Mutating a nanobody against a putative bacterial monooxygenase

Our target is a putative bacterial monooxygenase, possibly just one domain of it: MAREKHFDVIVIGGGQSGLAVGYYLRRTGLSYVILDDQEKAGGAWLQTWDSLKLFSPAEHSSLPGWVMPKDTEEYPRKDHVIQYLKDYEVRYKLPIERPVSVMGVQKHQQLFTLETSRGEYSSKAAGQCNRHMEKSLYS

Our starting nanobody, numbered sequentially along the chain, is: QVQLVESGGGLVQAGGSLRLSCAASGSIASVEFLGWYRQAPGKQRELVAAIISTPFTIYADSVKGRFTLSRDNAKNTVYLQMNSLKPEDTAVYYCNVGDSGSYWGQGTQVTVSS

Structure prediction before any mutation:
């Protein structure tokens, strides 16, 4: 039998949106996990060009609870943003499982069942945070 | 700091309903966490319901299907509609928004008689 993985909330995606949701879930007392299909932290930034910079200073691109440290340049570079996201996960001890790809979501009688590359997960709530800055709740 | 004022509590018989309000002193339109907690005598404060980074709305198991969380950004107010109340819902109810987790007001008492 596969090991059961059951949580109050499952967050799909470990990019900026997923980490922000995870930050706030810490204050709820609910059990939760963030499932991310990337090999490492960085979300969408892992797939961008090395020369890409944010459009604004680091302090305006920060996730909740911790202002992004300044880069050596005025505008943060790709690597600086990726390091910030890595450090953010560690700072708040976010429960992230990586890599885990979610291939299907079913809902029966108030329970979500997620088919993943690492077996079946279940939860009372699930939300997709793996689109750039977009969030949704599957029902 | 955004100040929060809870209201709408009271004494109600089991099976009854109450609507709690949380009025904020500033805009809540961009706030990514809006929650209600409760604390019964001798117990720790516990989550009742929360809106997290819209569209997540999460309820404790003990209230799911009975309580409904909503917001009115124009009035900077968060509501908790409590239906089918039970004696075990008796507690002081507190709202909490954003990163204001270290600030707890007086709350509003809800007492459900059997």
């Amino acid at each position: 039998m596969a090991r059961e993985k059951h949580f109050d909330v499952i967050v799909i995606g470990g990019g900026q949106s997923g980490l922000a949701v995870g930050y706030y879930l810490r204050r709820t007392g609910l059990s939760y996990v963030i499932l991310d299909d990337q090999e490492k932290a960085g979300g969408a930034w892992l797939q961008t060009w090395d020369s890409l910079k944010l459009f604004s200073p680091a302090e305006h691109s920060s996730l909740p609870g911790w202002v992004m440290p300044k880069d050596t340049e005025e505008y943060p570079r790709k690597d600086h943003v990726i390091q910030y996201l890595k450090d953010y996960e560690v700072r708040y001890k976010l429960p992230i499982e990586r890599p885990v790809s979610v291939m299907g979501v079913q809902k029966h009688q108030q329970l979500f069942t997620l088919e993943t590359s690492r077996g079946e997960y279940s939860s009372k709530a699930a939300g997709q945070c793996n689109r750039h800055m977009e969030k949704s709740l599957y029902s | 700091q955004v100040q929060l004022v809870e209201s709408g509590g009271g004494l109600v018989q089991a099976g009854g309903s109450l609507r709690l309000s949380c009025a904020a002193s500033g805009s809540i339109a961009s706030v990514e966490f809006l929650g209600w907690y409760r604390q019964a005598p001798g117990k720790q404060r516990e989550l009742v319901a929360a809106i997290i980074s819209t569209p997540f709305t999460i309820y404790a198991d003990s209230v799911k299907g009975r309580f409904t969380l909503s917001r009115d950004n124009a009035k900077n107010t968060v509501y908790l509609q409590m239906n089918s109340l039970k004696p075990e819902d008796t507690a002081v109810y507190y709202c909490n928004v954003g990163d204001s987790g270290s600030y707890w007001g007086q709350g509003t008492q809800v007492t459900v008689s059997s």

Every gain, loss and lack of change described here, like every structure, is a computational estimate rather than a measurement.

We begin with I58->V in the binder's CDR2, where isoleucine only grazes the target's V9, L25 and L30. The result is a predicted gain, and this variant becomes the incumbent, the best design so far, on which we build. Valine settles against target L30, while binder D99 stops leaning on target Y23. The shorter branched side chain may fit this hydrophobic patch more comfortably.

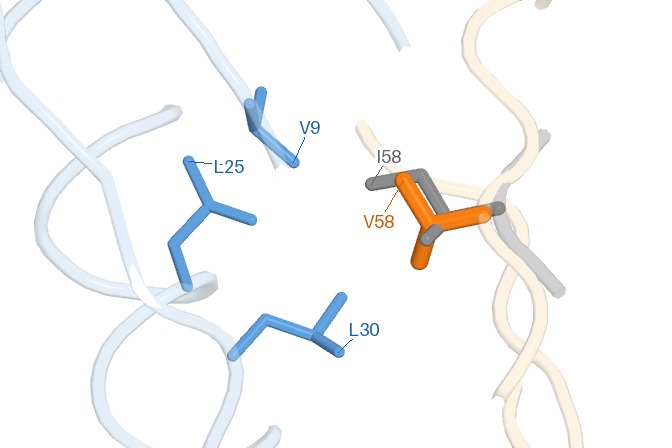
I58->V beside target V9, L25 and L30, with the old side chain gray, the new one orange and target residues blue. Each close-up shows one of several predicted models, with close polar atoms joined by dashes; a bond that most other predictions lack is treated as absent in the text.

Next comes I52->L, also in CDR2. This isoleucine rests against V21, Y24 and L25 on a target helix. The variant is inferior by the score, so I52 stays. Leucine keeps Y24 and L25 but misses V21. Elsewhere, binder S53 loses target K135 and binder D99 meets target P64. The two side chains are isomers, so the position of the branch probably matters.

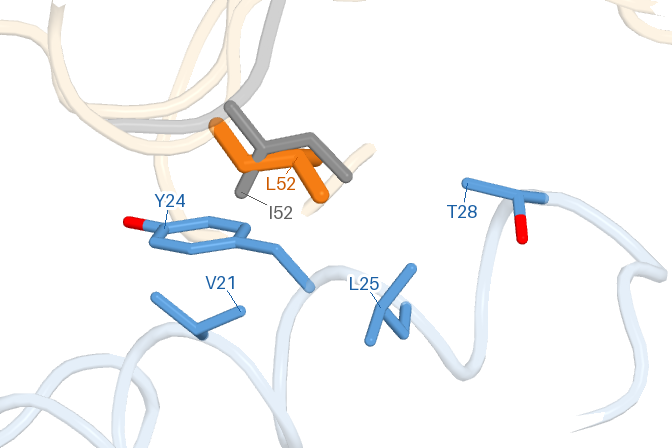
I52->L with target V21, Y24, L25 and T28.

Now take V58->P, replacing the valine that lies against target L30. This is predicted to weaken binding, and we keep valine. Proline still reaches L30, binder F56 adds target C129, and binder S53 loses target K135. Proline restricts the backbone and lacks an amide hydrogen, which may suit this stretch poorly.

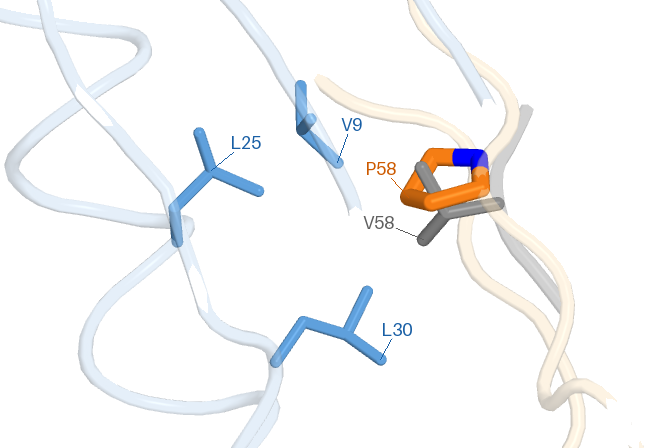
V58->P with target V9, L25 and L30.

In CDR3, G98->S replaces a glycine whose backbone hydrogen-bonds to target R27. The score is essentially unchanged, and the incumbent stands. Serine also bonds to R27, and the pose shifts, bringing binder F56 to target V11 and parting binder S53 from target K135. It looks like an even trade.

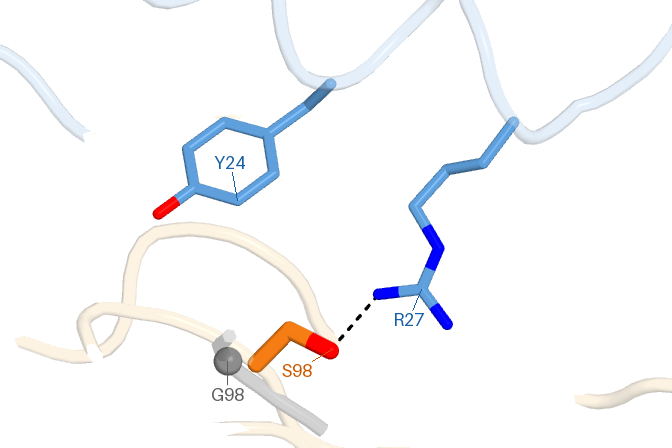
G98->S with target Y24 and R27.

Back in CDR2, P55->T removes a proline that sits against target L137. This variant is superior by the score and becomes the incumbent. Threonine itself makes no lasting contact, and binder S53 loses target K135. However, binder F33 gains target T28, and binder D61 is no longer near the like charge of target D8. The benefit may be indirect, through a loop that seats differently.

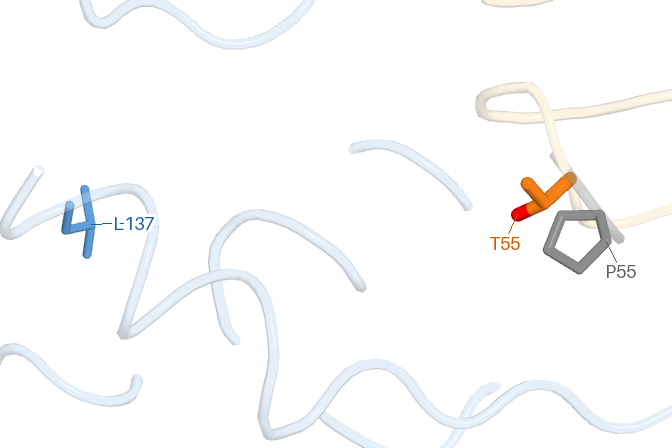
P55->T with target L137.

The next variant pairs S53->L in CDR2 with S102->D in CDR3. The first serine just brushes target V21, and the second hydrogen-bonds to target R27. Together they are predicted to strengthen binding, and both are carried forward. Leucine covers the target's A20, V21 and Y24, aspartate forms a salt bridge with R27, and binder E32 gains a hydrogen bond to Y24. Hydrophobic burial and charge pairing are both plausible contributors, but we cannot divide the credit.

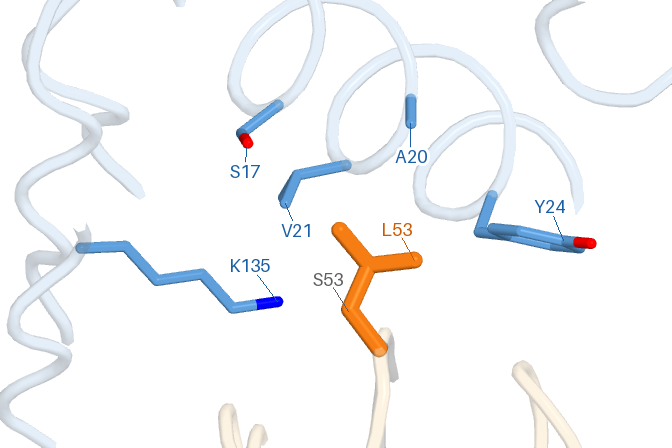
S53->L with target S17, A20, V21, Y24 and K135.

Turn to CDR1, with E32->V and F33->Y. The glutamate lies against target Y24 and hydrogen-bonds to it, while the phenylalanine contacts target Y24, R27 and T28. The predicted loss is large, and neither mutation is kept. The pose shifts, leaving both new residues with only Y24. Binder L53, K64 and N96 also lose their respective contacts with target Y24, Q110 and R27. The pair seems to unsettle much of the interface.

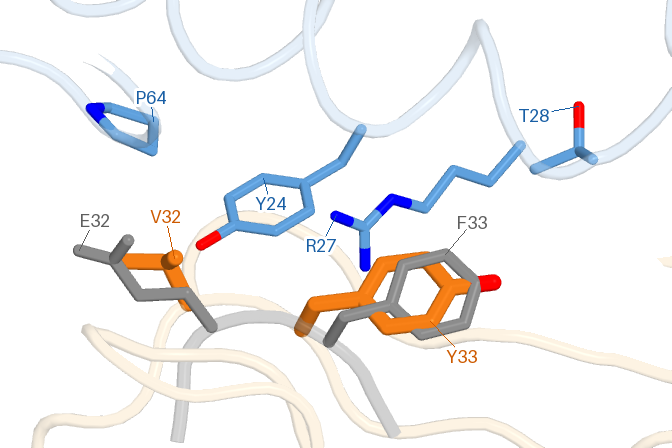
E32->V and F33->Y with target Y24, R27, T28 and P64.

What about Y59->H, at a CDR2 tyrosine that only skims target L30? The prediction is neutral, so tyrosine remains. Histidine is just as peripheral, which probably explains the indifference, although binder K64 does lose target Q110.

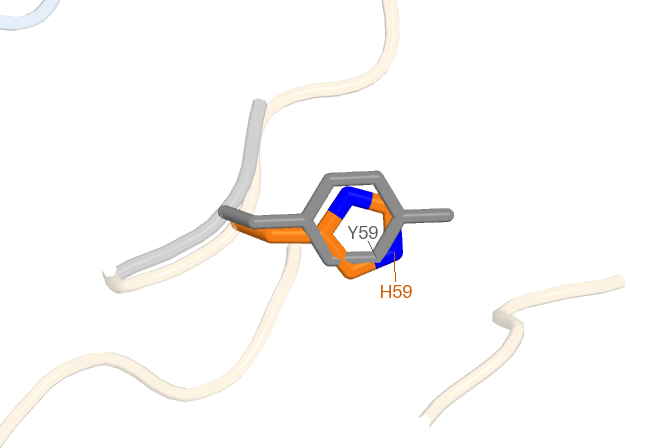
Y59->H, with no target residue near enough to be drawn.

With D99->H, we change a CDR3 aspartate that now has only glancing contact with target Y24. The variant scores level with the incumbent and is set aside. Histidine makes the same faint contact, suggesting that the negative charge here contributes little.

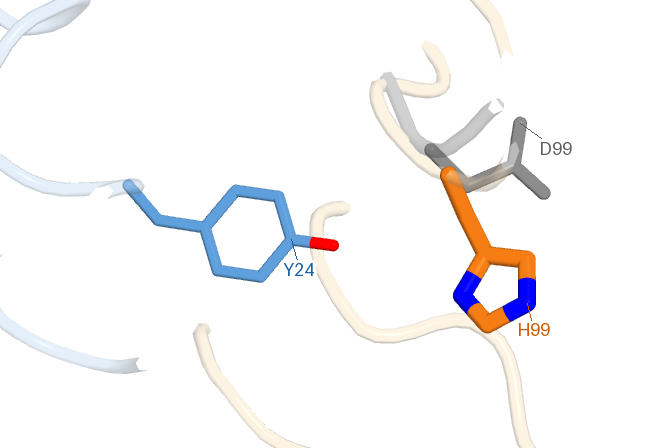
D99->H with target Y24.

Now consider F56->G with Y59->R, both in CDR2. The phenylalanine nestles among the target's V9, V21, A126 and G127, while the tyrosine lies at the fringe of target L30. We get a predicted loss and keep the incumbent. Glycine scarcely reaches target L137, and arginine only grazes target S139. Removing the ring from a hydrophobic patch is the likeliest cause, though this variant does not isolate it.

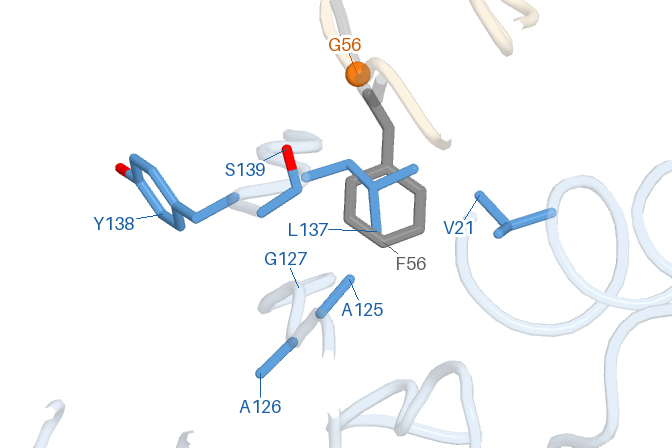
F56->G with target V21, A125, A126, G127, L137, Y138 and S139.

In the same loop come T55->D and T57->I. The first threonine lightly brushes target L137, and the second has no stable partner. Predicted binding hardly moves, so both threonines stay. Neither replacement holds a contact, and binder K64 slips from target Q110. These side chains probably lie outside the working interface.

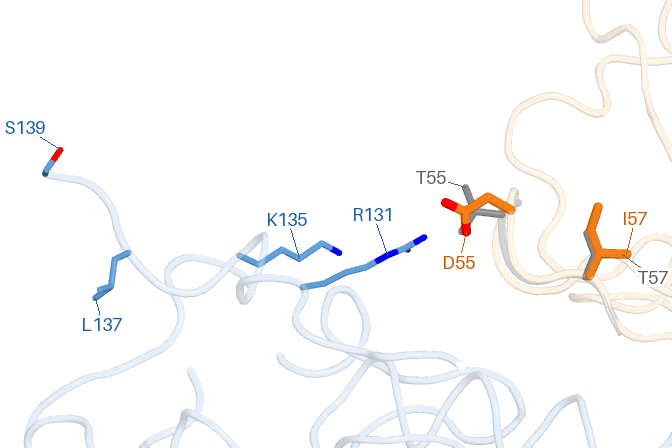
T55->D and T57->I with target R131, K135, L137 and S139.

I52->L returns, this time with N96->M in CDR3. The isoleucine contacts target V21, Y24 and L25, and the asparagine hydrogen-bonds to target R27. By the score, the pair is inferior, and it is dropped. Leucine again misses V21, while methionine lies against R27 without the hydrogen bond. Since I52->L was unfavorable alone, we cannot say whether methionine adds a cost.

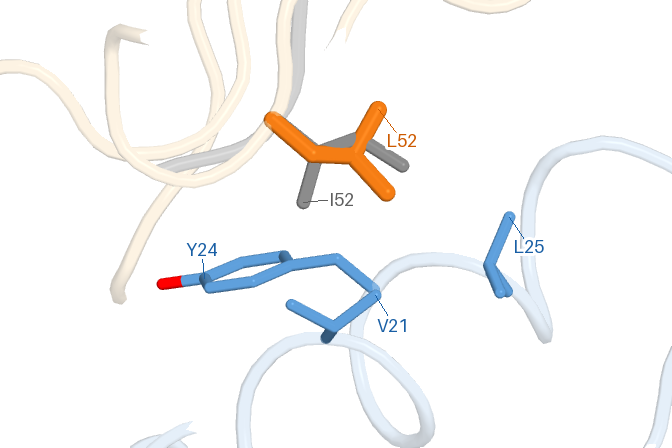
I52->L with target V21, Y24 and L25.

Then we have F33->L, replacing the CDR1 ring that spans target Y24, R27 and T28. The mutation is predicted to weaken binding, so phenylalanine stays. Leucine retains Y24 and R27 but gives up T28, and binder N96 loses its hydrogen bond to R27. A broad, flat ring probably covers this helix better and may help position the arginine.

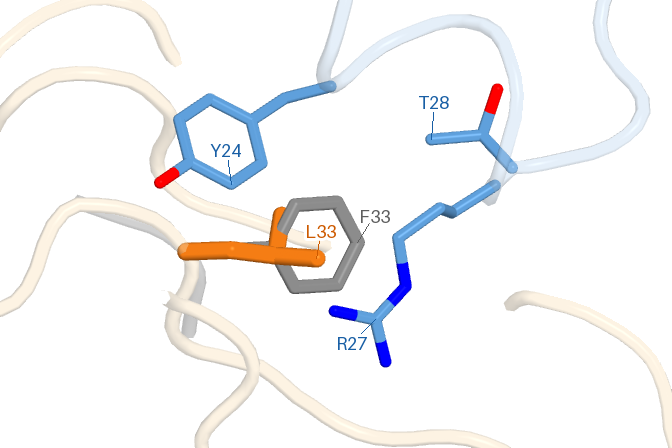
F33->L with target Y24, R27 and T28.

Another variant combines E32->Y with V58->W. The glutamate touches and hydrogen-bonds to target Y24, and the valine now fits against target V9 and L30. This one is far inferior by the score and is discarded. The nanobody adopts a different pose. Tyrosine meets target S17, V21 and C129 and bonds to the backbone of N130, while tryptophan contacts target T28 and L30 and bonds to the T28 backbone. The added bulk may not fit the earlier arrangement, and the new contacts apparently do not compensate.

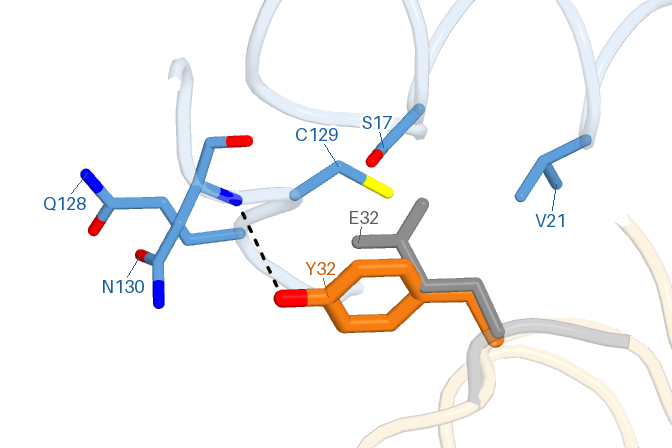
E32->Y with target S17, V21, Q128, C129 and N130, the old binder overlaid on the new pose.

Take F33->Y together with Y59->V. The phenylalanine lies across target Y24, R27 and T28, and the tyrosine is marginally in reach of target L30. The outcome is a predicted loss, and the incumbent holds. Binder Y33 keeps all three partners, while V59 has no persistent contact, so the contacts do not explain the result. The added hydroxyl may be awkward to accommodate, but the valine could also be responsible.

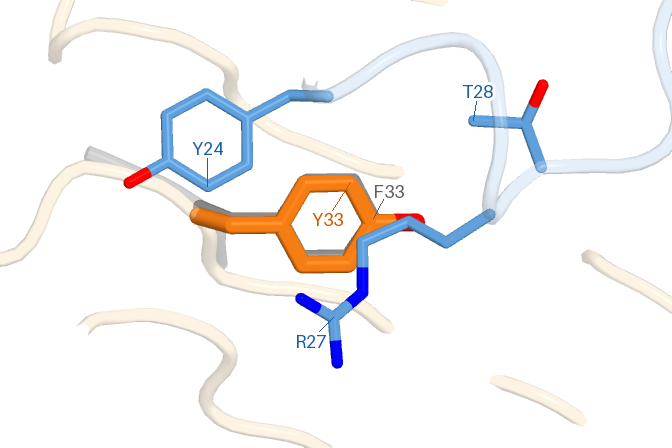
F33->Y with target Y24, R27 and T28.

That leaves our best design, carrying I58->V, P55->T, S53->L and S102->D. It is far superior to the start by the score, and its interface is predicted with confidence.

Its sequence is: QVQLVESGGGLVQAGGSLRLSCAASGSIASVEFLGWYRQAPGKQRELVAAIILTTFTVYADSVKGRFTLSRDNAKNTVYLQMNSLKPEDTAVYYCNVGDSGDYWGQGTQVTVSS

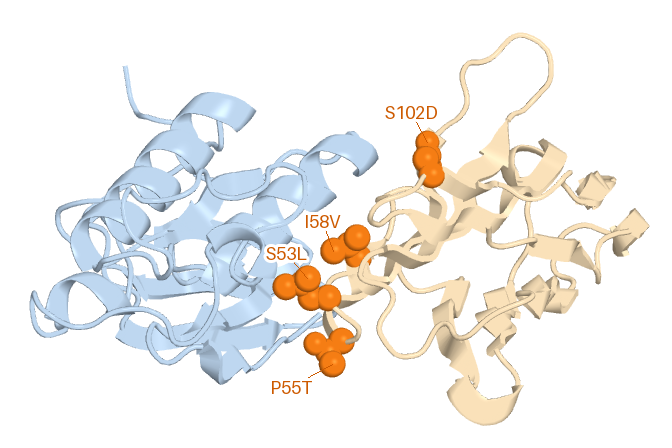
The final complex, with the target pale blue, the binder pale orange and the side chains changed from the start as orange spheres.

So what does this target want? The predictions favor closely fitted hydrophobic side chains along its helix from A20 to T28 and on the neighboring surface. On the binder, that means phenylalanine at 33 across target Y24, R27 and T28, isoleucine at 52 reaching target V21, and leucine at 53 over target A20, V21 and Y24. It also means a ring at 56 against target V9, V21, A126 and G127, and a compact valine at 58, which shares target L30 with framework L47.

Around this core, the favored design supplies polar partners. Target R27 forms a salt bridge with binder D102 and a hydrogen bond with binder N96, and its backbone bonds to framework Y37. Binder E32 bonds to target Y24, while binder D61 and K64 engage target K124.

Binder positions 55, 57, 59, 98 and 99 tolerate at least some substitutions, with threonine preferred to proline at 55. The predictions argue against leucine at 33 or 52 and proline at 58. Less directly, because they came in pairs, they also discourage tyrosine at 33, glycine at 56, tryptophan at 58, and valine or tyrosine at 32. In this core, the models favor a particular shape, and even a conservative swap can carry a cost.